# Mutational analysis of a minibinder against an oyster C-type lectin

The target is C-type lectin domain family 17, member A-like isoform X2, from Saccostrea cucullata.

Target sequence: MEDITMIQVLILWSAPLLTCADCPTGWKNFQDKCYFLSHTLETWTGASIICQSYHSKLAEPNTHSEIGYLSSEVSSVSAGEFWVGITDIIAENQWIYDSSLTPIEITNWGPNEPDGQQGENCVIMSAWFHGKYADVECHTKRKFICERDKPLIGQIVG

Starting binder: MKKFSKLQLKRLIIQMALFIADGRPIEELSDFIKSKEELKEFKKQVAQDEELRKLAEKVYKKLQ

The two are predicted to dock like this:
Amino acid sequence: MEDITMIQVLILWSAPLLTCADCPTGWKNFQDKCYFLSHTLETWTGASIICQSYHSKLAEPNTHSEIGYLSSEVSSVSAGEFWVGITDIIAENQWIYDSSLTPIEITNWGPNEPDGQQGENCVIMSAWFHGKYADVECHTKRKFICERDKPLIGQIVG
Amino acid sequence: MKKFSKLQLKRLIIQMALFIADGRPIEELSDFIKSKEELKEFKKQVAQDEELRKLAEKVYKKLQ
């Protein structure tokens, strides 16, 4: 009787620790997030809208491990060029995250990037640069990366 | 009538400016703002806020 009760308590306590659901089908899992690498091409704004429809946002890499993971994924796609949520549209060469409008904290530019051309206000991760950043014109059509937090299943709430 | 946060307004200004600069069809506007009431509220909130008006002018000029 007591052993059965203790097992039930341990299962309940461990279940919340196991409540992070797997990422949805087609999404890649890294740490506490899910990432979607598109197969379709969109403008930067079109990609942002699609990510929003997935209850997500364009990827905003802000740790070295996240950058390393996404760089590896981008580099595995032949000629892969993927939008991320970084822009300098408010002020030239002041690169900000789209969701917060705050400066990026970790630079990840490819060789000779950003190349400083007027009108290149949006950022891709490029397989040509082993997943590093390049600035490009926001209206061009590229693949894109969405990110979202892992969903929580069965969390204990009041 | 839903009110937008200041951050939402700034992001919408940027997205709308890029939309306009790209010459995209007006039908695509509904992808950003889902109703006439929301569009009216957006315009009202931007018009009432000097910081948002200045942001819109700055972004528009940069895209010329």

All structures and binding outcomes here come from prediction rather than measurement.

## R11→H/R24→Q/F32→L

In the starting binder, the first baseline, R11 forms a salt bridge with target D98, R24 hydrogen-bonds to target T45, and F32 touches target I49. The mutant is predicted to diminish binding. It cannot be placed reliably, so its contacts offer no explanation.

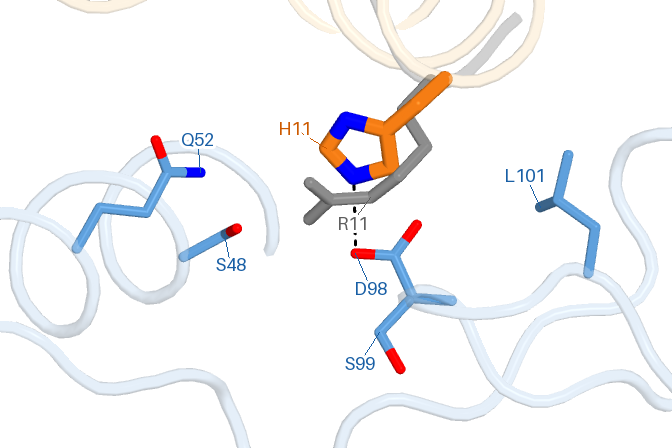
R11→H near target D98, S99 and L101, with the old side chain gray, the new one orange and target residues blue. These views use one predicted model apiece and draw its polar contacts as dashes; only those that persist from model to model count as bonds in the text.

## L55→F/K62→Q/L63→S

In binder helix 4, L55 touches target I90, K62 and L63 meet target I89, and K62 also bonds to target E92 and N121. The score is essentially unchanged. F55 and Q62 keep their isoleucine contacts, S63 only grazes the target, and the lysine's bonds disappear. Those bonds may be dispensable here, or their loss offset.

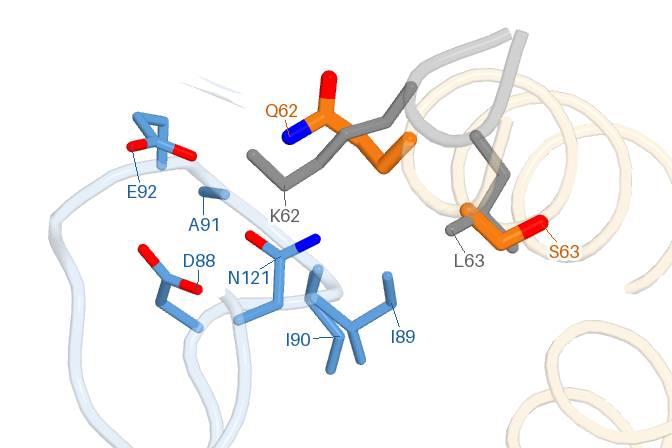
K62→Q/L63→S near target I89, E92 and N121.

## K36→P/Q48→N/K62→E

K36 and Q48, in binder helix 3, make no lasting target contact, while K62 pairs with target E92. The result is a predicted loss. Binder E62 puts a negative charge beside that glutamate, suggesting repulsion, although the proline could also disturb its helix.

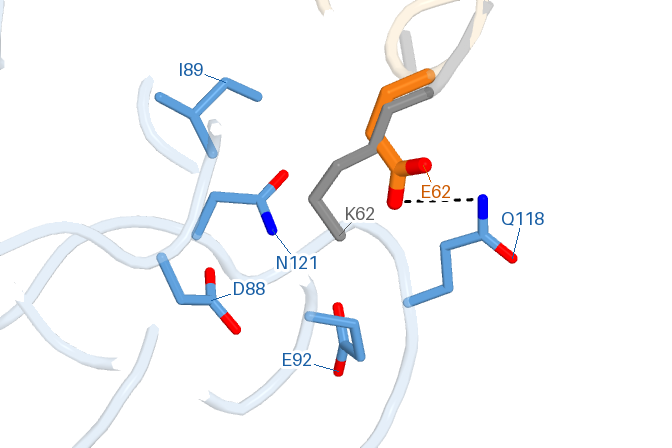
K62→E near target D88, E92 and N121.

## L7→Q/I14→V/D31→Y

In binder helix 1, L7 touches target S100 and L101, and I14 touches target I89 and I90; D31, in helix 2, meets target I49. The modelled interface deteriorates. V14 keeps both partners, and Q7 and Y31 bond to the target backbone, but binder R11 loses its hold on target L101 and the D98 backbone. Those losses may outweigh the new bonds.

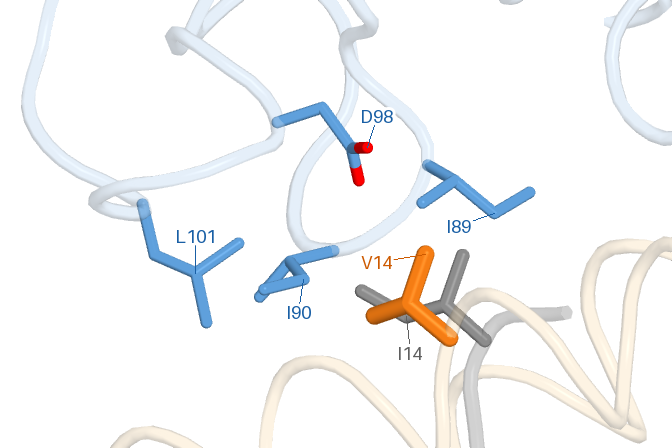
I14→V near target I89, I90 and L101.

## L18→Y/D22→H/K62→M

In binder helix 1, L18 rests against target W44, T45 and C138, and D22 against target H139; K62 pairs with target E92. A large predicted loss follows, with no dependable binding mode. Tyrosine may crowd its site, and methionine cannot form a salt bridge, but neither effect is isolated.

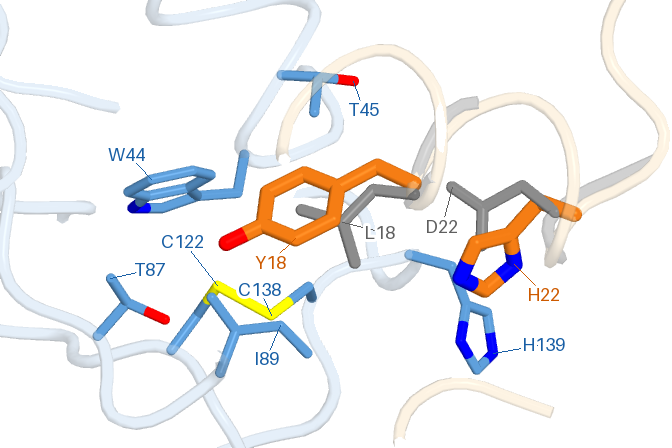
L18→Y/D22→H overlaid on the baseline pose, near target W44, T45, C138 and H139.

## K10→I/I33→L/D49→S

Binder K10 touches target L101, while loop residues I33 and D49 have no stable target partner. The mutant is inferior by the score. I10 keeps the contact, but binder L55 leaves target I90, and K62 trades its bond to target N121 for one to the I89 backbone. The mutated sites show no clear cause.

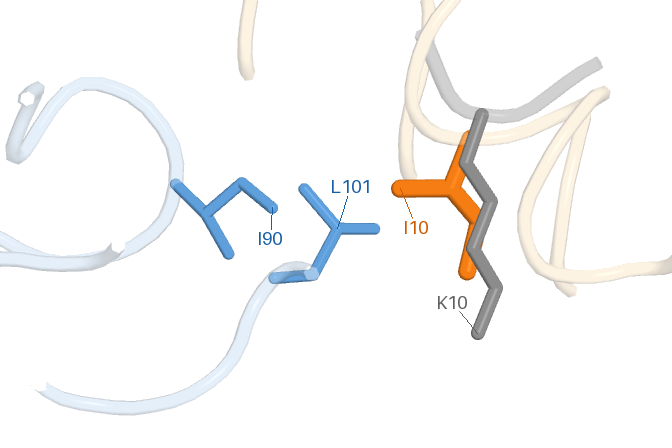
K10→I near target I90 and L101.

## L7→K/A21→I/K62→E

Binder L7 touches target S100 and L101, A21 has no steady partner, and K62 bonds to target E92 and N121. These mutations are expected to hurt binding. The binder shifts, with K7 on target L101, I21 grazing target T45, and E62 retaining only target I89. A second loss with E62 suggests that an acid suits this acidic neighborhood poorly.

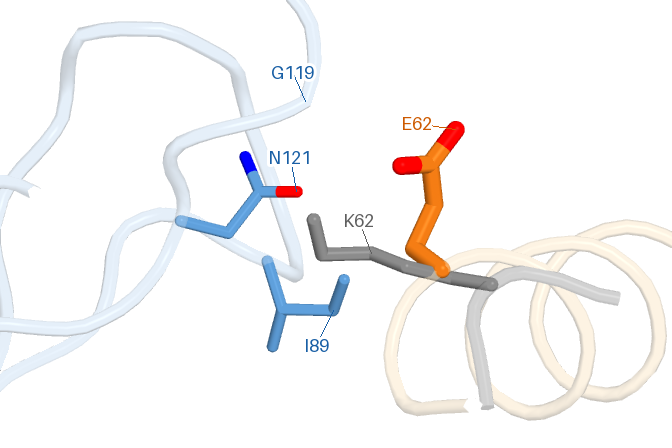
K62→E near target I89, G119 and N121, with the old binder overlaid on the new pose.

## K10→M/D22→L/D31→Y

Binder K10, D22 and D31 touch target L101, H139 and I49, respectively. The mutant is far inferior by the score. All three positions lose their charge, but without a trustworthy placement the cause remains open.

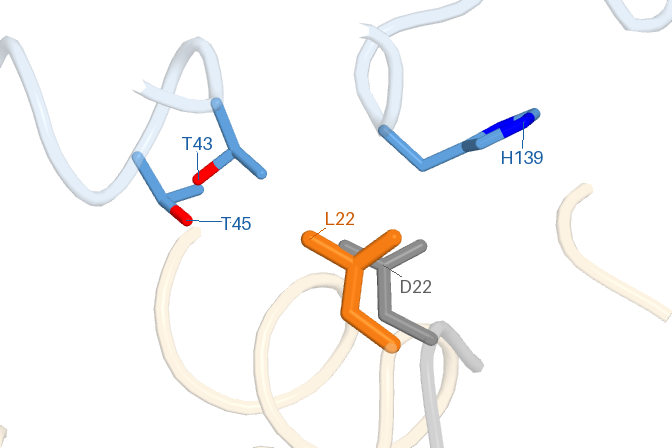
D22→L near target T43, T45 and H139.

## K58→P/K62→S/L63→Y

Binder K58 brushes target I90 and A91, K62 pairs with target E92, and L63 touches target I89. The mutant is predicted to diminish binding sharply, and no reliable pose emerges. Proline may distort helix 4, compounding the loss of lysine at binder position 62.

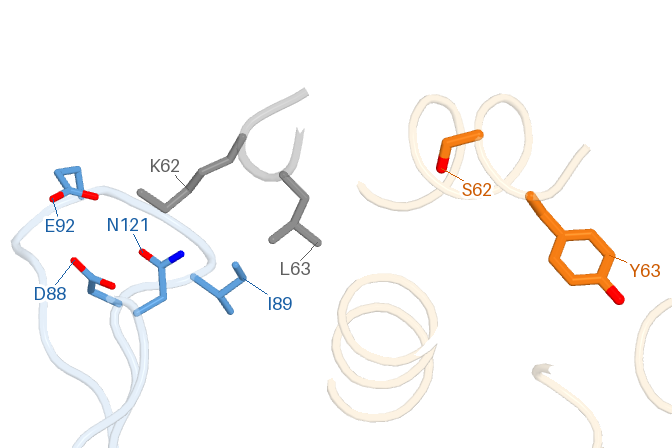
K62→S/L63→Y overlaid on the baseline pose, near target I89, E92 and N121.

## L18→K/F19→Y/F32→Q

Binder L18 lies against target W44, T45 and C138, F19 has no steady partner, and F32 touches target I49. The mutant is predicted to boost binding greatly and becomes the baseline.

In a shifted pose, K18 still lies along target W44 and T45, and adds a hydrogen bond to target S48 and a salt bridge with D98. Y19 takes over target I49 as Q32 disengages. Binder Q15, A21 and D22 gain target Q52, T45 and I49, respectively, while some contacts earlier in helix 1 lapse. Lysine plausibly fits because its hydrocarbon stem preserves packing while its charged tip reaches polar partners, though the three mutations share the credit.

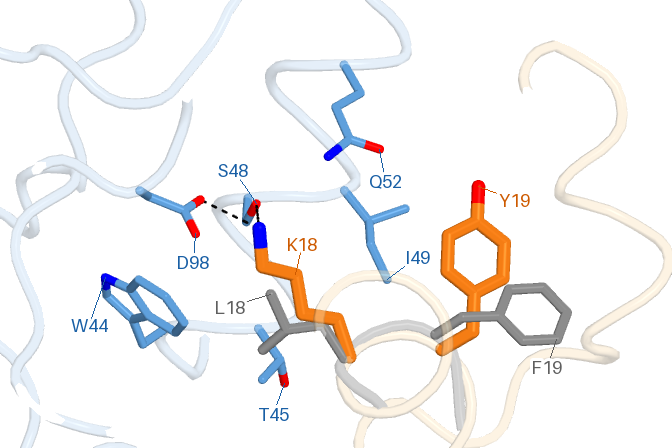
L18→K/F19→Y near target W44, S48, I49 and D98, with the old binder overlaid on the new pose.

## R11→Y/Y19→N/Q64→Y

Binder R11 now bonds to the target S99 backbone and touches L101, Y19 meets target I49, and terminal Q64 grazes target H139. The modelled interface deteriorates markedly. Y11 and N19 make only glancing contacts, and Y64 has none that persists. Weaker anchoring of helix 1 is a likely cause.

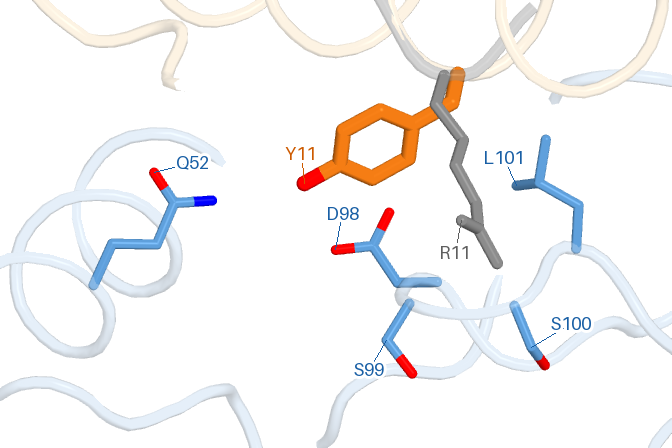
R11→Y near target D98, S99 and L101.

## R11→Q/R24→E/L63→F

Binder R11 engages target S99 and L101, loop residue R24 touches target I49, and L63 sits against target W44, T45, I89 and C138. The predicted loss is large. Q11 and F63 keep these partners, but E24 disengages and binder K62 loses its salt bridge with target E92. New bonds to the target backbone apparently do not compensate.

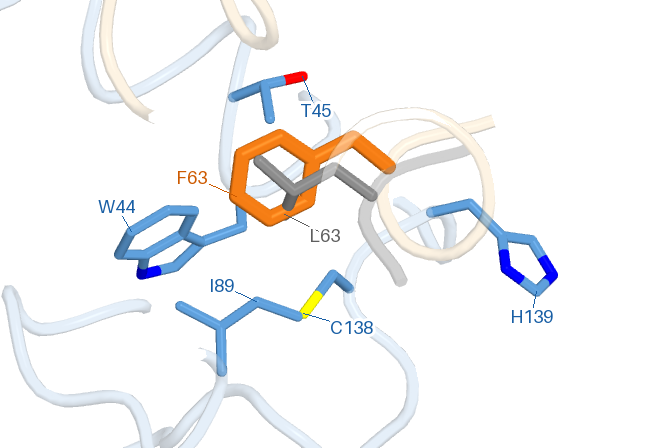
L63→F near target W44, T45, I89 and C138.

## L7→I/K58→W/Q64→N

Binder L7 and Q64 graze target L101 and H139, respectively, and K58 bonds to the target I90 backbone. The combination is expected to hurt binding severely. I7 settles against target L101, and W58 touches target I90 and bonds to the I89 backbone, but binder V59 loses target I89. The bulky indole may unseat its neighbor.

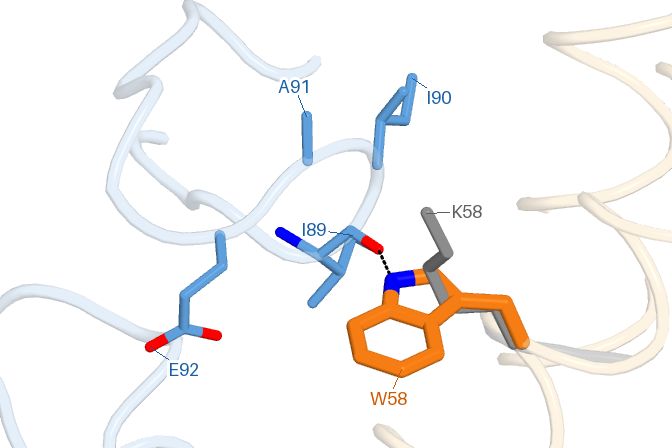
K58→W near target I89, I90 and A91.

## L7→I/V59→I/K62→R

Binder L7 grazes target L101, V59 touches target I89, and K62 pairs with target E92. Predicted binding holds about level, and the baseline stays. I59 keeps its contact, and R62 makes salt bridges with target D88 and E92 plus hydrogen bonds nearby, while binder L55 loses target I90. Arginine appears tolerated, but its richer network brings no net gain in this combination.

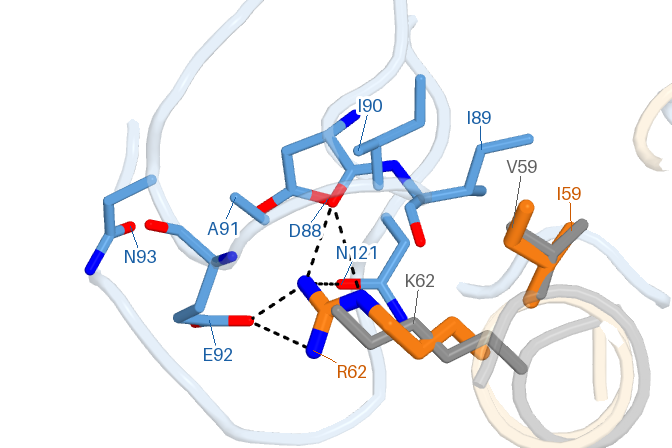
V59→I/K62→R near target D88, I89, E92 and N121.

## R11→Q/K62→Q/Q64→H

Binder R11 engages target S99 and L101, K62 engages target I89, E92 and N121, and Q64 brushes target H139. This mutant is inferior by the score. Q11 keeps its partners, Q62 retains only target I89, and H64 disengages. The missing salt bridge may matter in this pose, although K62→Q was tolerated earlier alongside different mutations.

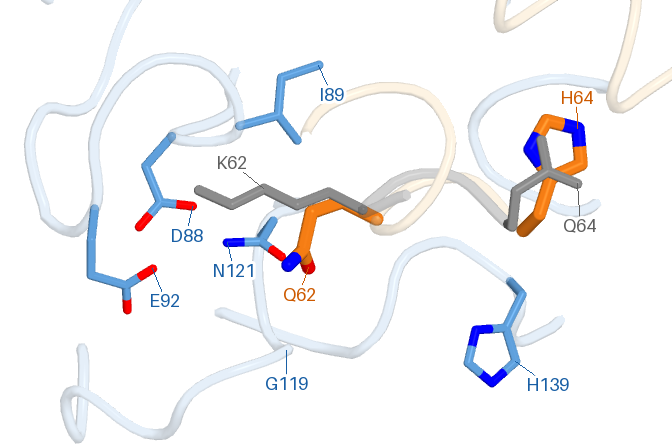
K62→Q/Q64→H near target I89, E92 and H139.

## K18→I/Y19→I/K62→H

Binder K18 bonds to target S48 and D98, Y19 touches target I49, and K62 pairs with target E92. A steep predicted loss results. The binder shifts: I18 packs without polar bonds, I19 moves to target T45, and H62 holds target E92 by a hydrogen bond. Binder Q15 also loses its bond to target Q52, suggesting that the replaced residues help set the position of helix 1.

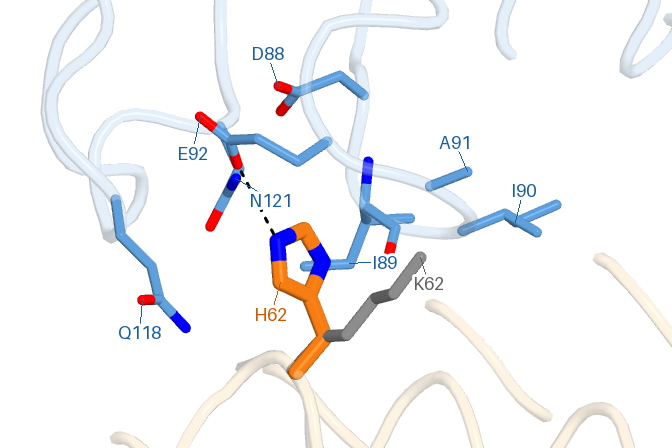
K62→H near target I89, E92 and N121, with the old binder overlaid on the new pose.

## L7→V/R24→D/L63→G

Binder L7 grazes target L101, R24 touches target I49, and L63 covers target W44, T45, I89 and C138. The mutant is predicted to diminish binding heavily, and its placement is uncertain. Glycine removes a well-packed side chain and may fray helix 4; the charge reversal at binder position 24 could also contribute.

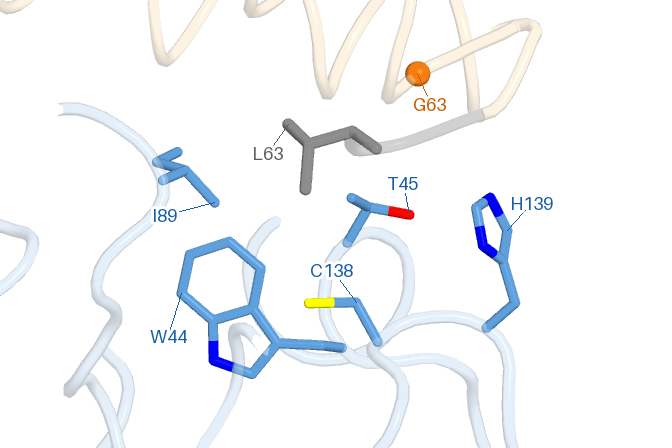
L63→G overlaid on the baseline pose, near target W44, T45, I89 and C138.

## K10→I/A21→V/I33→F

Binder K10 skims target L101, A21 touches target T45, and I33 has no lasting target contact. The modelled interface improves, and all three mutations join the baseline. V21 stays on target T45, I10 skims target I90 and L101, and F33 remains unengaged. Binder K62 gains hydrogen bonds to target N121, while L63 loses target C138. Valine may fit more snugly, but no mutation is isolated, and K10→I also appeared in an inferior mutant.

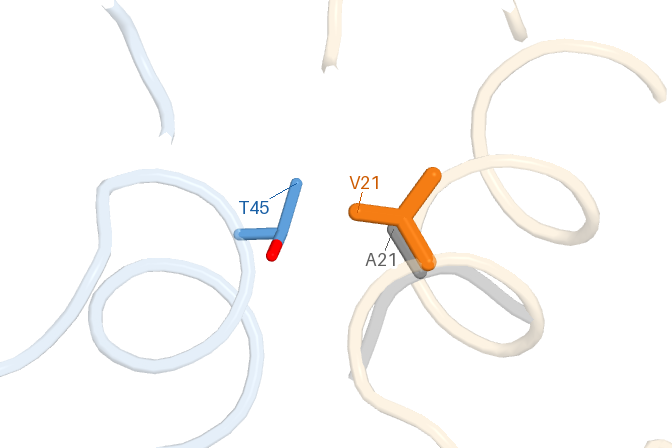
A21→V beside target T45.

## K18→M/R24→Y/F33→I

Binder K18 bonds to target S48 and D98, R24 touches target I49, and F33 has no steady partner. The modelled interface deteriorates severely. M18 retains target W44 and T45 without the polar bonds, and Y24 spreads over target T45, G46 and I49. The binder shifts and Q15 again loses target Q52, supporting the inference that K18 positions helix 1.

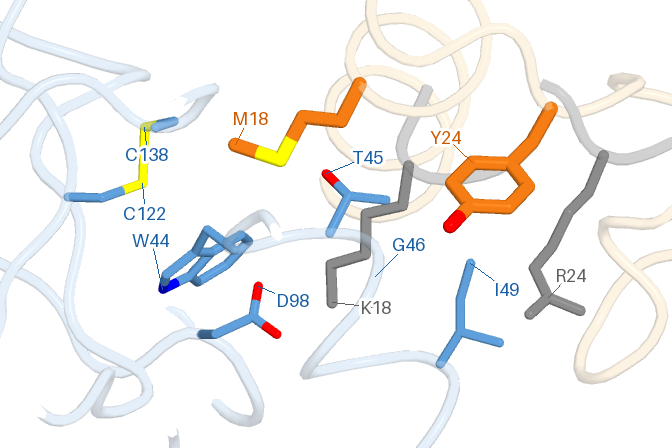
K18→M/R24→Y near target W44, T45, I49 and D98.

## The final design and what the target favors

The best design carries K10→I/L18→K/F19→Y/A21→V/F32→Q/I33→F. It is far superior to the start by the score, and its interface is predicted with confidence.

Final binder: MKKFSKLQLIRLIIQMAKYIVDGRPIEELSDQFKSKEELKEFKKQVAQDEELRKLAEKVYKKLQ

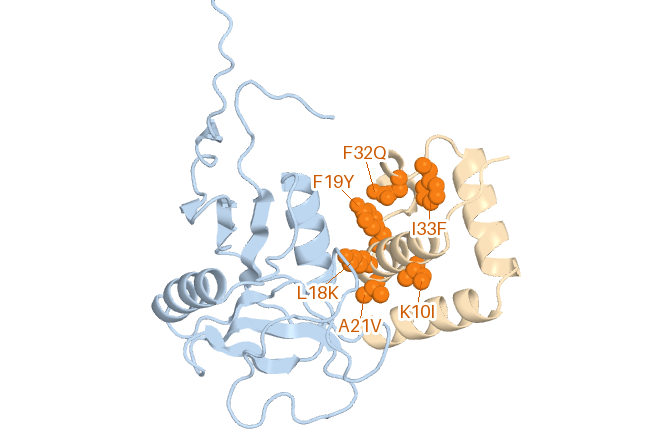
The final complex, with the target pale blue, the binder pale orange and side chains that differ from the start as orange spheres.

The predictions favor hydrophobic packing flanked by positive charges, although every mutation was assessed in combination. On binder helix 1, they favor lysine at 18, lying along target W44 and T45 to reach S48 and D98. Around it, they favor a long hydrogen-bond donor at 11 for the target S99 backbone, glutamine at 15 for target Q52, tyrosine at 19 for target I49, and a small hydrophobic residue at 21 for target T45.

Aliphatic side chains at binder positions 14, 55, 59 and 63 cover target I89 and I90, and lysine or arginine at 62 complements target E92. The predictions disfavor combinations that put uncharged residues at binder position 18, acids at 24 or 62, rings at 11, proline or tryptophan at 58, or glycine or aromatics at 63.